Client: A tryptophan sits in a helix at the site on my target, a CobW C-terminal domain-containing protein from Deinococcus.

The target sequence is: MISVSRTSALSTPNRRKSFTLEADQCLSLWGWQALTERIVTRPGHVLRVKGHLSLDAHPERLLVQAVRDVMTIEPTGQPRDNTCQLVVIGRDLNPSEEREFFARALTFQPSNPLARTGVAAER

My starting 90-residue minibinder is: QEKEYYNFLLVFNYRVEVDGKEKSYDIPLPFAVAASEDKATQTFLLNIEGEKIEVKVNFEKLSDNTAELEIIITYPDGEVEDLKYTVELR

Structure prediction before any mutation:
């Protein structure tokens, strides 16, 4: 008797990919801005980013998560350890291309720094 | 086709008391808007020493070279602060 039932057929082809961006160094402030731009301008492709960052502009290790147009940032209370690790979940992303971008972002310095800065409220 | 973006860097300063000592945080909040868009929003959810702050940034283009940047901050006690700035676009 032939009964066609596939366990893998219960999982339709999954177009989502999960990959990790890693570095054993700090991410520059401008690199963080460029990474954020890349995430928020591709909402149908970058679905979720989660992990930790060491920024050269911040003394503490940061936990970060981005989902759609919401970014969560949590200073951990621990000194930065000069490492970054971000798990990216998305669609139609090329992990090699994303890793090349991240590698360039680590030391990114724009030729024309931003002229506009919002004033953050103090409490 | 090449896309142009306006990039803003907001720095959020927040002070908390930890073990009897005041601790000050300066959290960089990068925000980018495609130049083709007249409006955009970005929400930042901050968790600082267990205190949750929401920072919502709204962008609205006013002319070819000016925009309003609105920053809405919701503090852990529910207090809301609404800040508006006119910024130049390049």
């Amino acid at each position: 008797m032939i009964s066609v039932s596939r366990t893998s057929a219960l999982s339709t082809p999954n177009r989502r990919k999960s990959f990790t961006l890693e570095a054993d160094q700090c991410l520059s402030l401008w690199g963080w801005q460029a990474l954020t731009e890349r995430i928020v301008t591709r909402p149908g492709h970058v679905l979720r980013v989660k992990g930790h960052l060491s920024l050269d502009a911040h003394p503490e290790r940061l936990l970060v998560q981005a989902v759609r147009d919401v970014m969560t940032i949590e200073p951990t209370g621990q000194p930065r350890d000069n490492t970054c690790q971000l798990v990216v979940i998305g669609r139609d992303l090329n992990p090699s291309e994303e890793r090349e971008f991240f590698a360039r972002a680590l030391t990114f310095q724009p030729s024309n720094p931003l002229a506009r800065t919002g004033v953050a409220a103090e409490r | 086709q090449e896309k142009e973006y306006y990039n803003f860097l907001l720095v959020f300063n927040y002070r908390v008391e930890v073990d009897g000592k005041e601790k000050s945080y300066d959290i960089p909040l990068p925000f980018a808007v495609a130049a083709s868009e007249d409006k955009a929003t970005q929400t930042f959810l901050l968790n600082i020493e267990g205190e949750k702050i929401e920072v919502k940034v709204n962008f609205e283009k006013l002319s070819d070279n000016t925009a309003e940047l609105e920053i809405i901050i919701t503090y852990p006690d529910g207090e809301v602060e609404d800040l508006k700035y006119t910024v130049e676009l390049r």

Consultant: Every structure and outcome here is computed, not measured. Each round is compared with the template, the best design so far. The starting binder has no reliable pose.

Client: How does changing binder Leu46 to Asp and Ile73 to Val alter the interaction?

Consultant: Neither strand residue has known contacts. The predicted interaction is diminished, and with still no dependable pose, contacts cannot explain why.

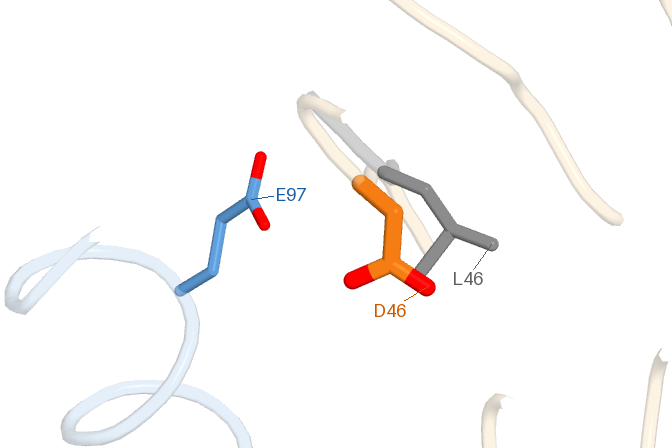
Leu46 to Asp near target Glu97, with the old binder laid onto the new pose, the old side chain gray, the new orange and target residues blue. The close-ups each come from a single predicted structure, whose polar contacts are dashed; the text counts only contacts that most of the models share.

Client: Does Asp26 to Tyr, in the binder's second strand, bind more tightly or more loosely?

Consultant: Asp26 has no established partner. The variant is predicted to bind more loosely, and its placement remains uncertain.

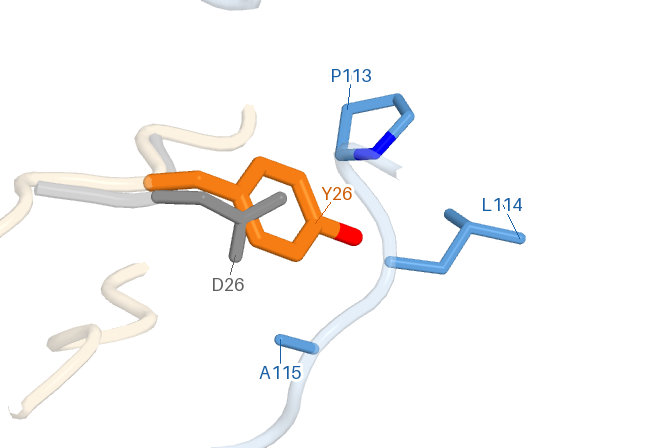
Asp26 to Tyr near target Pro113, Leu114 and Ala115, with the old binder laid onto the new pose.

Client: Do Lys23 to Ala, Ala32 to Val and Leu46 to Met together compromise recognition?

Consultant: Their starting contacts are likewise unknown. Yes, predicted recognition suffers. No trustworthy pose emerges, and the starting design remains the template.

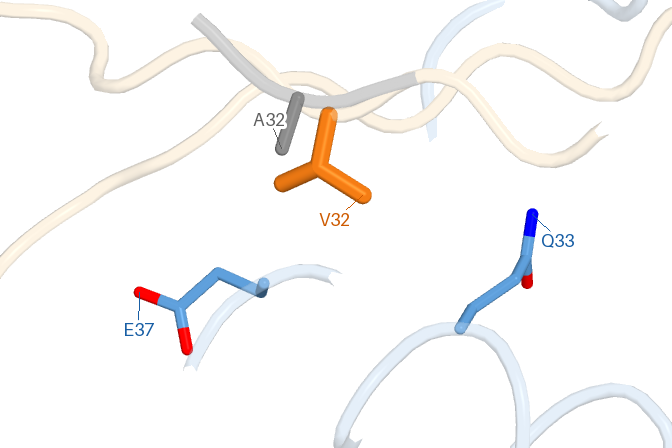
Ala32 to Val near target Gln33 and Glu37.

Client: What does Leu29 to Met do to the interaction?

Consultant: Binder Leu29, in the second strand, has no assigned contacts. The predicted interaction is enhanced, making this the template. A pose emerges in which Met29 just grazes target Ile73, too little contact to explain the gain.

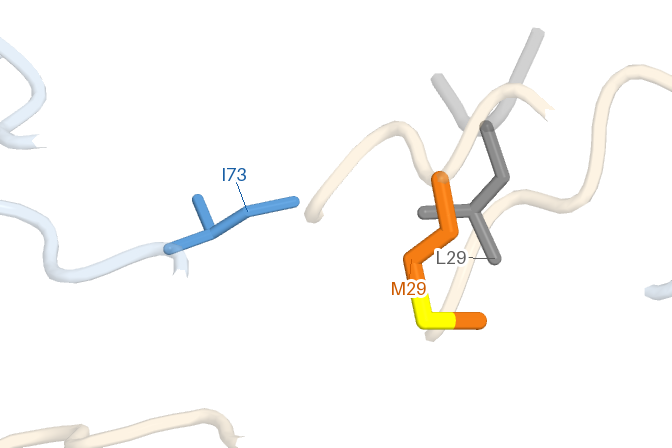
Leu29 to Met beside target Ile73.

Client: Is binding tighter or looser with Phe44 to Ile and Leu89 to Lys?

Consultant: Phe44, in the binder's third strand, rests on target Met71, while loop residue Leu89 brushes target Thr117. Binding is predicted to be looser, and the pose becomes unreliable. Losing the aromatic cover over Met71 may matter, but the replacements are not separated.

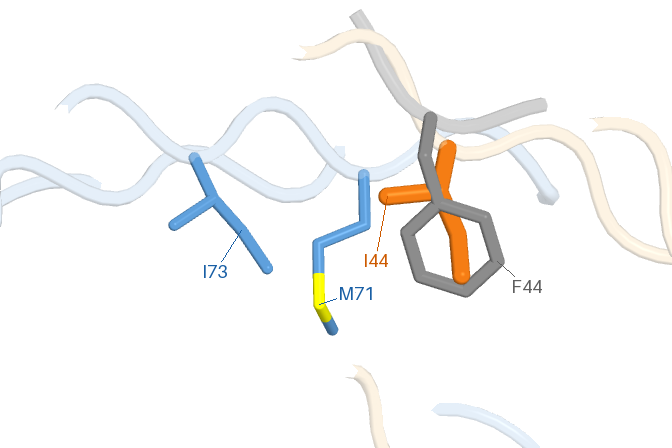
Phe44 to Ile near target Met71 and Ile73.

Client: Do Ile27 to Val and Pro30 to Val compromise recognition?

Consultant: Binder Ile27 lies against target Ile73 and Pro75, and Pro30 against Trp32, Gln33 and Thr36 of the target helix. Yes, predicted recognition falls sharply, leaving no credible pose. Valine has less reach than isoleucine and lacks proline's backbone constraint, so either replacement could spoil the fit.

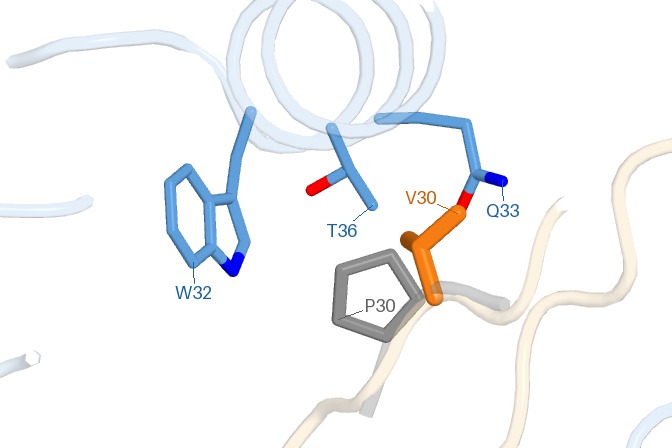
Pro30 to Val near target Trp32, Gln33 and Thr36, with the variant laid onto the earlier pose.

Client: How do Asn13 to Gln and Pro30 to Glu alter the interaction?

Consultant: Binder Asn13 shares a backbone hydrogen bond with target Arg123, and Pro30 sits on the helix as before. The predicted interaction is greatly diminished, again without a dependable pose. A charge may be unwelcome against target Trp32, though Gln13 could contribute.

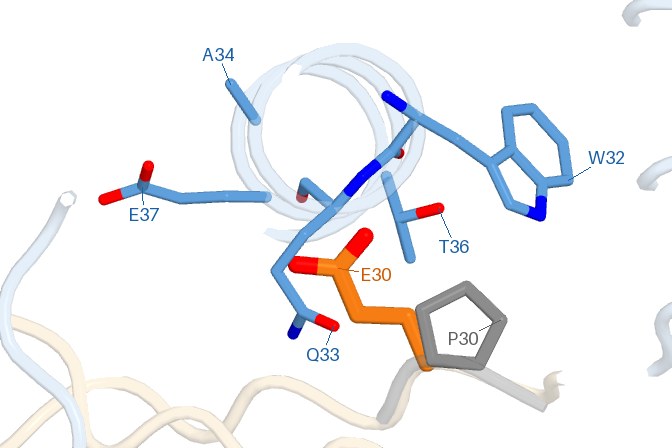
Pro30 to Glu near target Trp32, Gln33, Thr36 and Glu37, with the variant laid onto the earlier pose.

Client: Does Leu9 to Met with Asn13 to Pro bind more tightly or more loosely?

Consultant: In the binder's first strand, Leu9 contacts target Leu29 and Arg116, and Asn13 has its backbone bond to Arg123. Predicted binding is far tighter, and both replacements enter the template. The pose shifts: Met9 meets target Leu29 and Gln33, with a backbone hydrogen bond to the latter, and binder Phe8 reaches target Val119. Pro13 has no steady partner. Flexible methionine may suit the helix, or proline may reshape the strand.

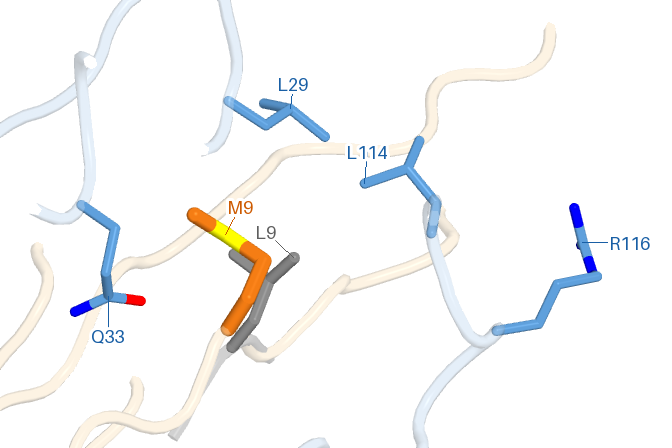
Leu9 to Met among target Leu29, Gln33, Leu114 and Arg116.

Client: Do Tyr6 to Phe, Ser24 to Asn and Phe31 to Met compromise recognition?

Consultant: Binder Tyr6 skims target Glu122, Ser24 has no lasting contact, and Phe31's backbone bonds to target Gln33. No, predicted recognition improves, and all three are kept. Met31 retains the backbone bond, while Phe6 and Asn24 hold nothing steadily. Binder Asn7 gains a hydrogen bond to target Glu37, so the benefit may be indirect.

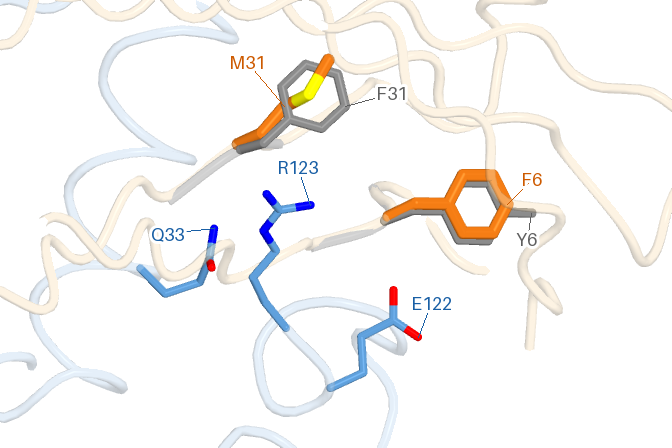
Phe31 to Met and Tyr6 to Phe, with target Gln33, Glu122 and Arg123.

Client: What does Asn7 to Val do to the interaction?

Consultant: Binder Asn7 hydrogen-bonds to target Gln33 and Glu37. The predicted interaction is greatly diminished. Val7 touches Gln33 and Leu114 in a shifted pose, and binder Met31 loses its bond to Gln33. New contacts with target Val119 and Ala121 do not compensate. Valine's side chain cannot hydrogen-bond, which probably ill suits this polar patch.

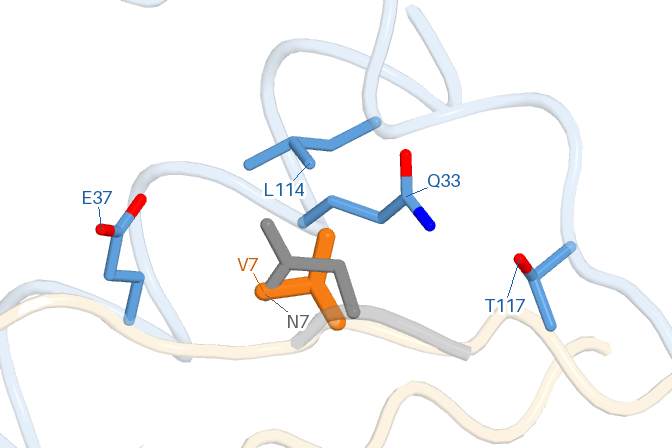
Asn7 to Val with target Gln33, Glu37, Leu114 and Thr117.

Client: Is binding tighter or looser with Met9 to Tyr?

Consultant: Binder Met9 nestles against target Leu29 and Gln33, and in this template pairs its backbone with target Ala120. Predicted binding is much looser. Tyr9 gives up that packing and pairs with target Thr117 instead, while binder Asn7 loses Glu37. The rigid ring probably cannot fit where methionine does.

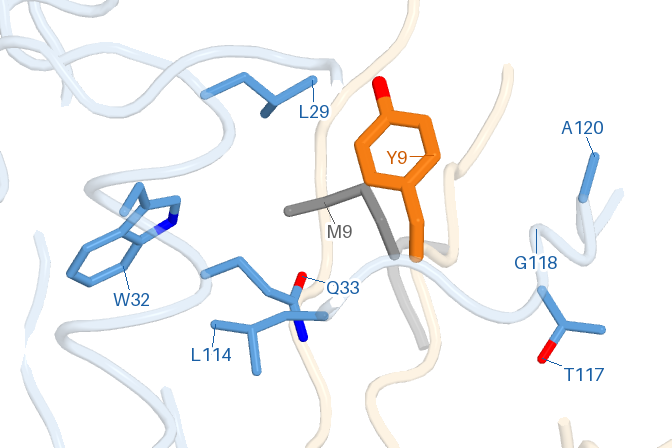
Met9 to Tyr with target Leu29, Gln33, Thr117 and Ala120.

Client: Does Leu46 to Met on its own compromise recognition?

Consultant: Leu46, in the binder's third strand, sits against target Ile73. Yes, predicted recognition is compromised. Met46 makes only glancing contact there, suggesting that branched leucine fills the spot better.

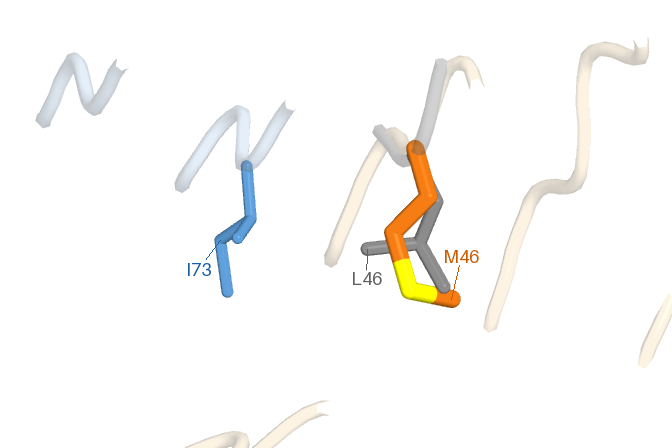
Leu46 to Met beside target Ile73.

Client: How does Ile48 to Met alter the interaction?

Consultant: Ile48, further along that strand, rests on target Pro75. The predicted interaction is greatly diminished. Met48 still reaches Pro75, but the pose shifts and binder Asn7 loses both hydrogen bonds to the helix. Even losing a like-charge approach between binder Glu49 and target Glu60 does not offset this. Stiffer, strand-favoring isoleucine may hold the binder in position.

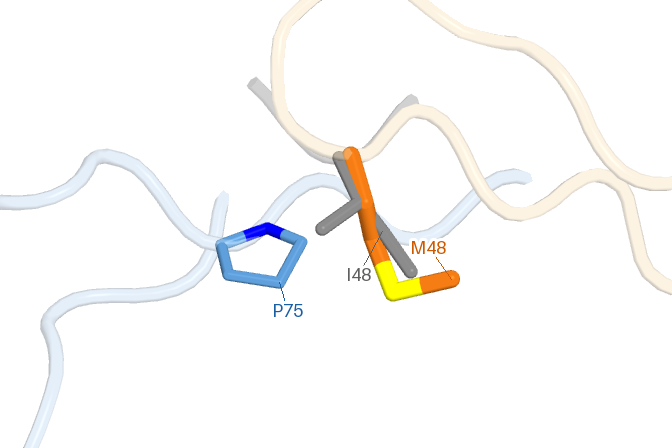
Ile48 to Met beside target Pro75.

Client: Does Asn7 to Ser with Val11 to Phe bind more tightly or more loosely?

Consultant: Binder Asn7 bonds to target Gln33 and Glu37, while Val11 hardly reaches target Ala120. Predicted binding is tighter, and this becomes the template. Ser7 keeps the Glu37 bond and Phe11 settles on target Leu29. Binder Tyr5 also bonds to Glu37, Pro28 meets target Trp32, and Ala32 takes over target Thr36 from Pro30. A smaller polar side chain and a larger hydrophobic one may together seat the helix better.

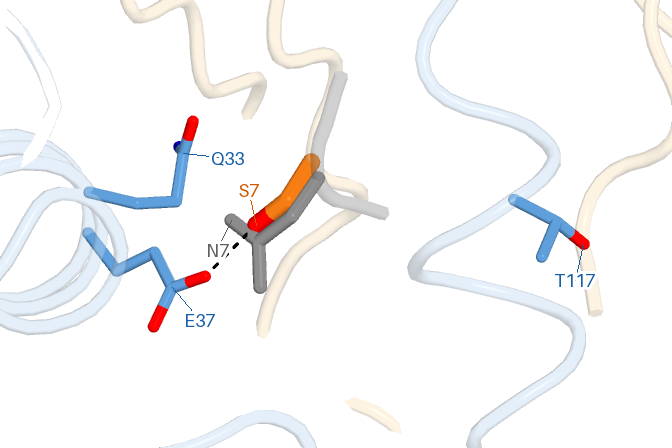
Asn7 to Ser with target Gln33, Glu37 and Thr117.

Client: Do Pro30 to Phe and Gln42 to Met compromise recognition?

Consultant: Binder Pro30 touches target Trp32, Gln33 and Met71, and Gln42 hydrogen-bonds to the backbone of target Asp69. Yes, predicted recognition is badly compromised. In a shifted pose, Phe30 lies on target Gln33 and Thr36, and Met42 on Val40 and Met71, without the hydrogen bond. Binder Tyr5 loses Glu37, although Glu79 gains a salt bridge with target Arg123. Either the bulky ring or the lost bond could be responsible.

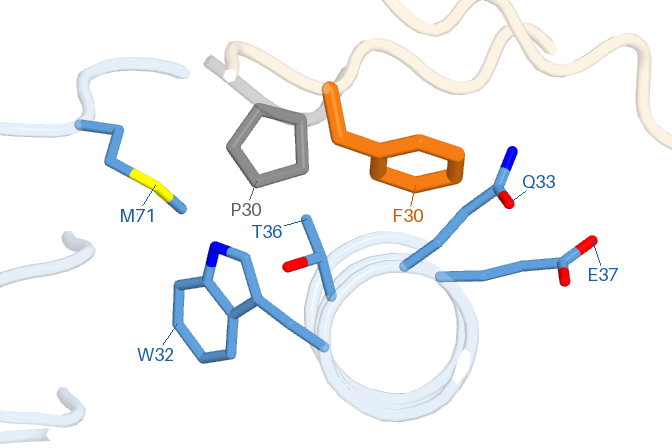
Pro30 to Phe with target Trp32, Gln33, Thr36 and Met71.

Client: What do Pro28 to Ile and Met31 to Tyr do to the interaction?

Consultant: Binder Pro28 fits against target Leu29 and Trp32, and Met31's backbone bonds to Gln33. The predicted interaction is greatly diminished, with no reliable pose. Position 31 has already accommodated an aromatic ring, which casts suspicion on the lost proline without proving it.

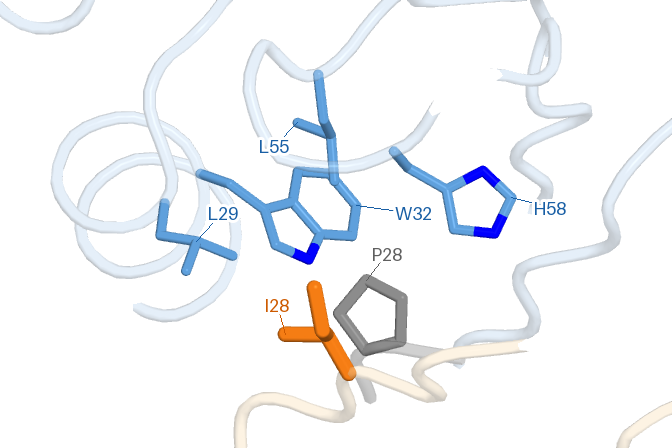
Pro28 to Ile near target Leu29, Trp32, Leu55 and His58.

Client: Is binding tighter or looser with Tyr25 to Lys and Ala32 to Gln?

Consultant: Binder Tyr25 hydrogen-bonds to target Glu60 and covers Pro75, while Ala32 tucks against target Thr36, Glu37 and Val40. Predicted binding is much looser. Lys25 forms a salt bridge with Glu60 but leaves Pro75, and Gln32 bonds to Thr36. The pose shifts, parting binder Tyr5 from Glu37 and Pro28 from Trp32. Crowding at the helix or loss of the ring may outweigh the new bonds.

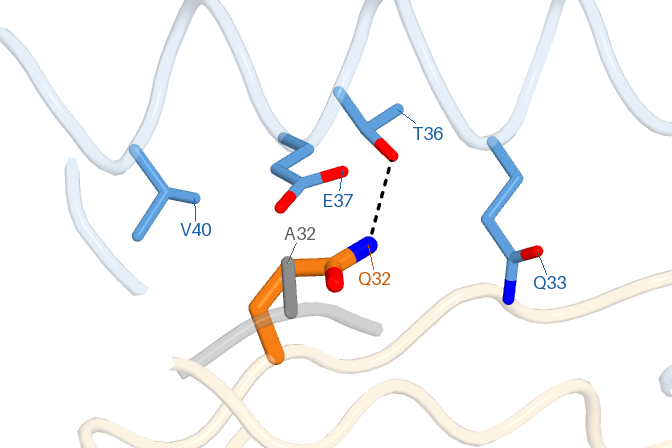
Ala32 to Gln with target Gln33, Thr36, Glu37 and Val40.

Client: Which design is best overall?

Consultant: The template from the Ser7 and Phe11 round, which also carries Phe6, Met9, Pro13, Asn24, Met29 and Met31. It is predicted to bind far better than the start, with a confidently modelled interface.

Its sequence is: QEKEYFSFMLFFPYRVEVDGKEKNYDIPMPMAVAASEDKATQTFLLNIEGEKIEVKVNFEKLSDNTAELEIIITYPDGEVEDLKYTVELR

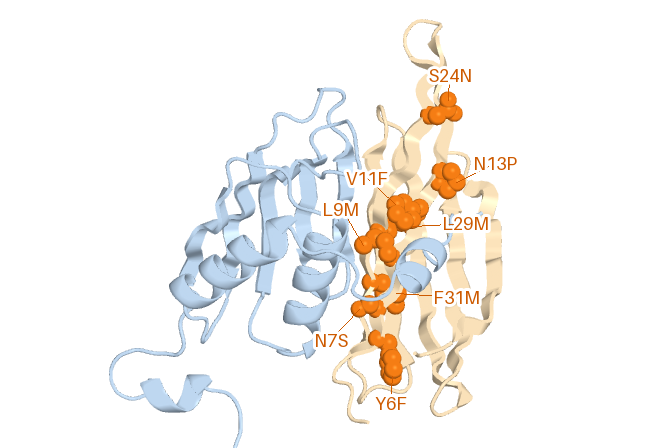
The final complex, with the target pale blue, the binder pale orange and side chains that differ from the start as orange spheres.

Client: What does this target want from a binder?

Consultant: The predictions favor gripping both its helix and its strand. Binder Thr43, Leu45 and Asn47 pair their backbones with target Asp69, Met71 and Ile73. Hydrophobic Phe44, Leu46, Ile48 and Ile27 cover target Met71, Ile73 and Pro75, and binder Tyr25 and Lys23 engage target Glu60.

At the helix, they favor compact prolines at binder positions 28 and 30 against target Trp32, a small Ala32, and hydrophobic Met9 and Phe11 on target Leu29. Binder positions 5 and 7 suit hydrogen-bond donors facing target Glu37.

Avoid valine at binder position 7, tyrosine at 9, and methionine at 46 or 48, each unfavorable alone. Replacing either proline or enlarging Ala32 also looks risky, though that evidence comes only from combined replacements.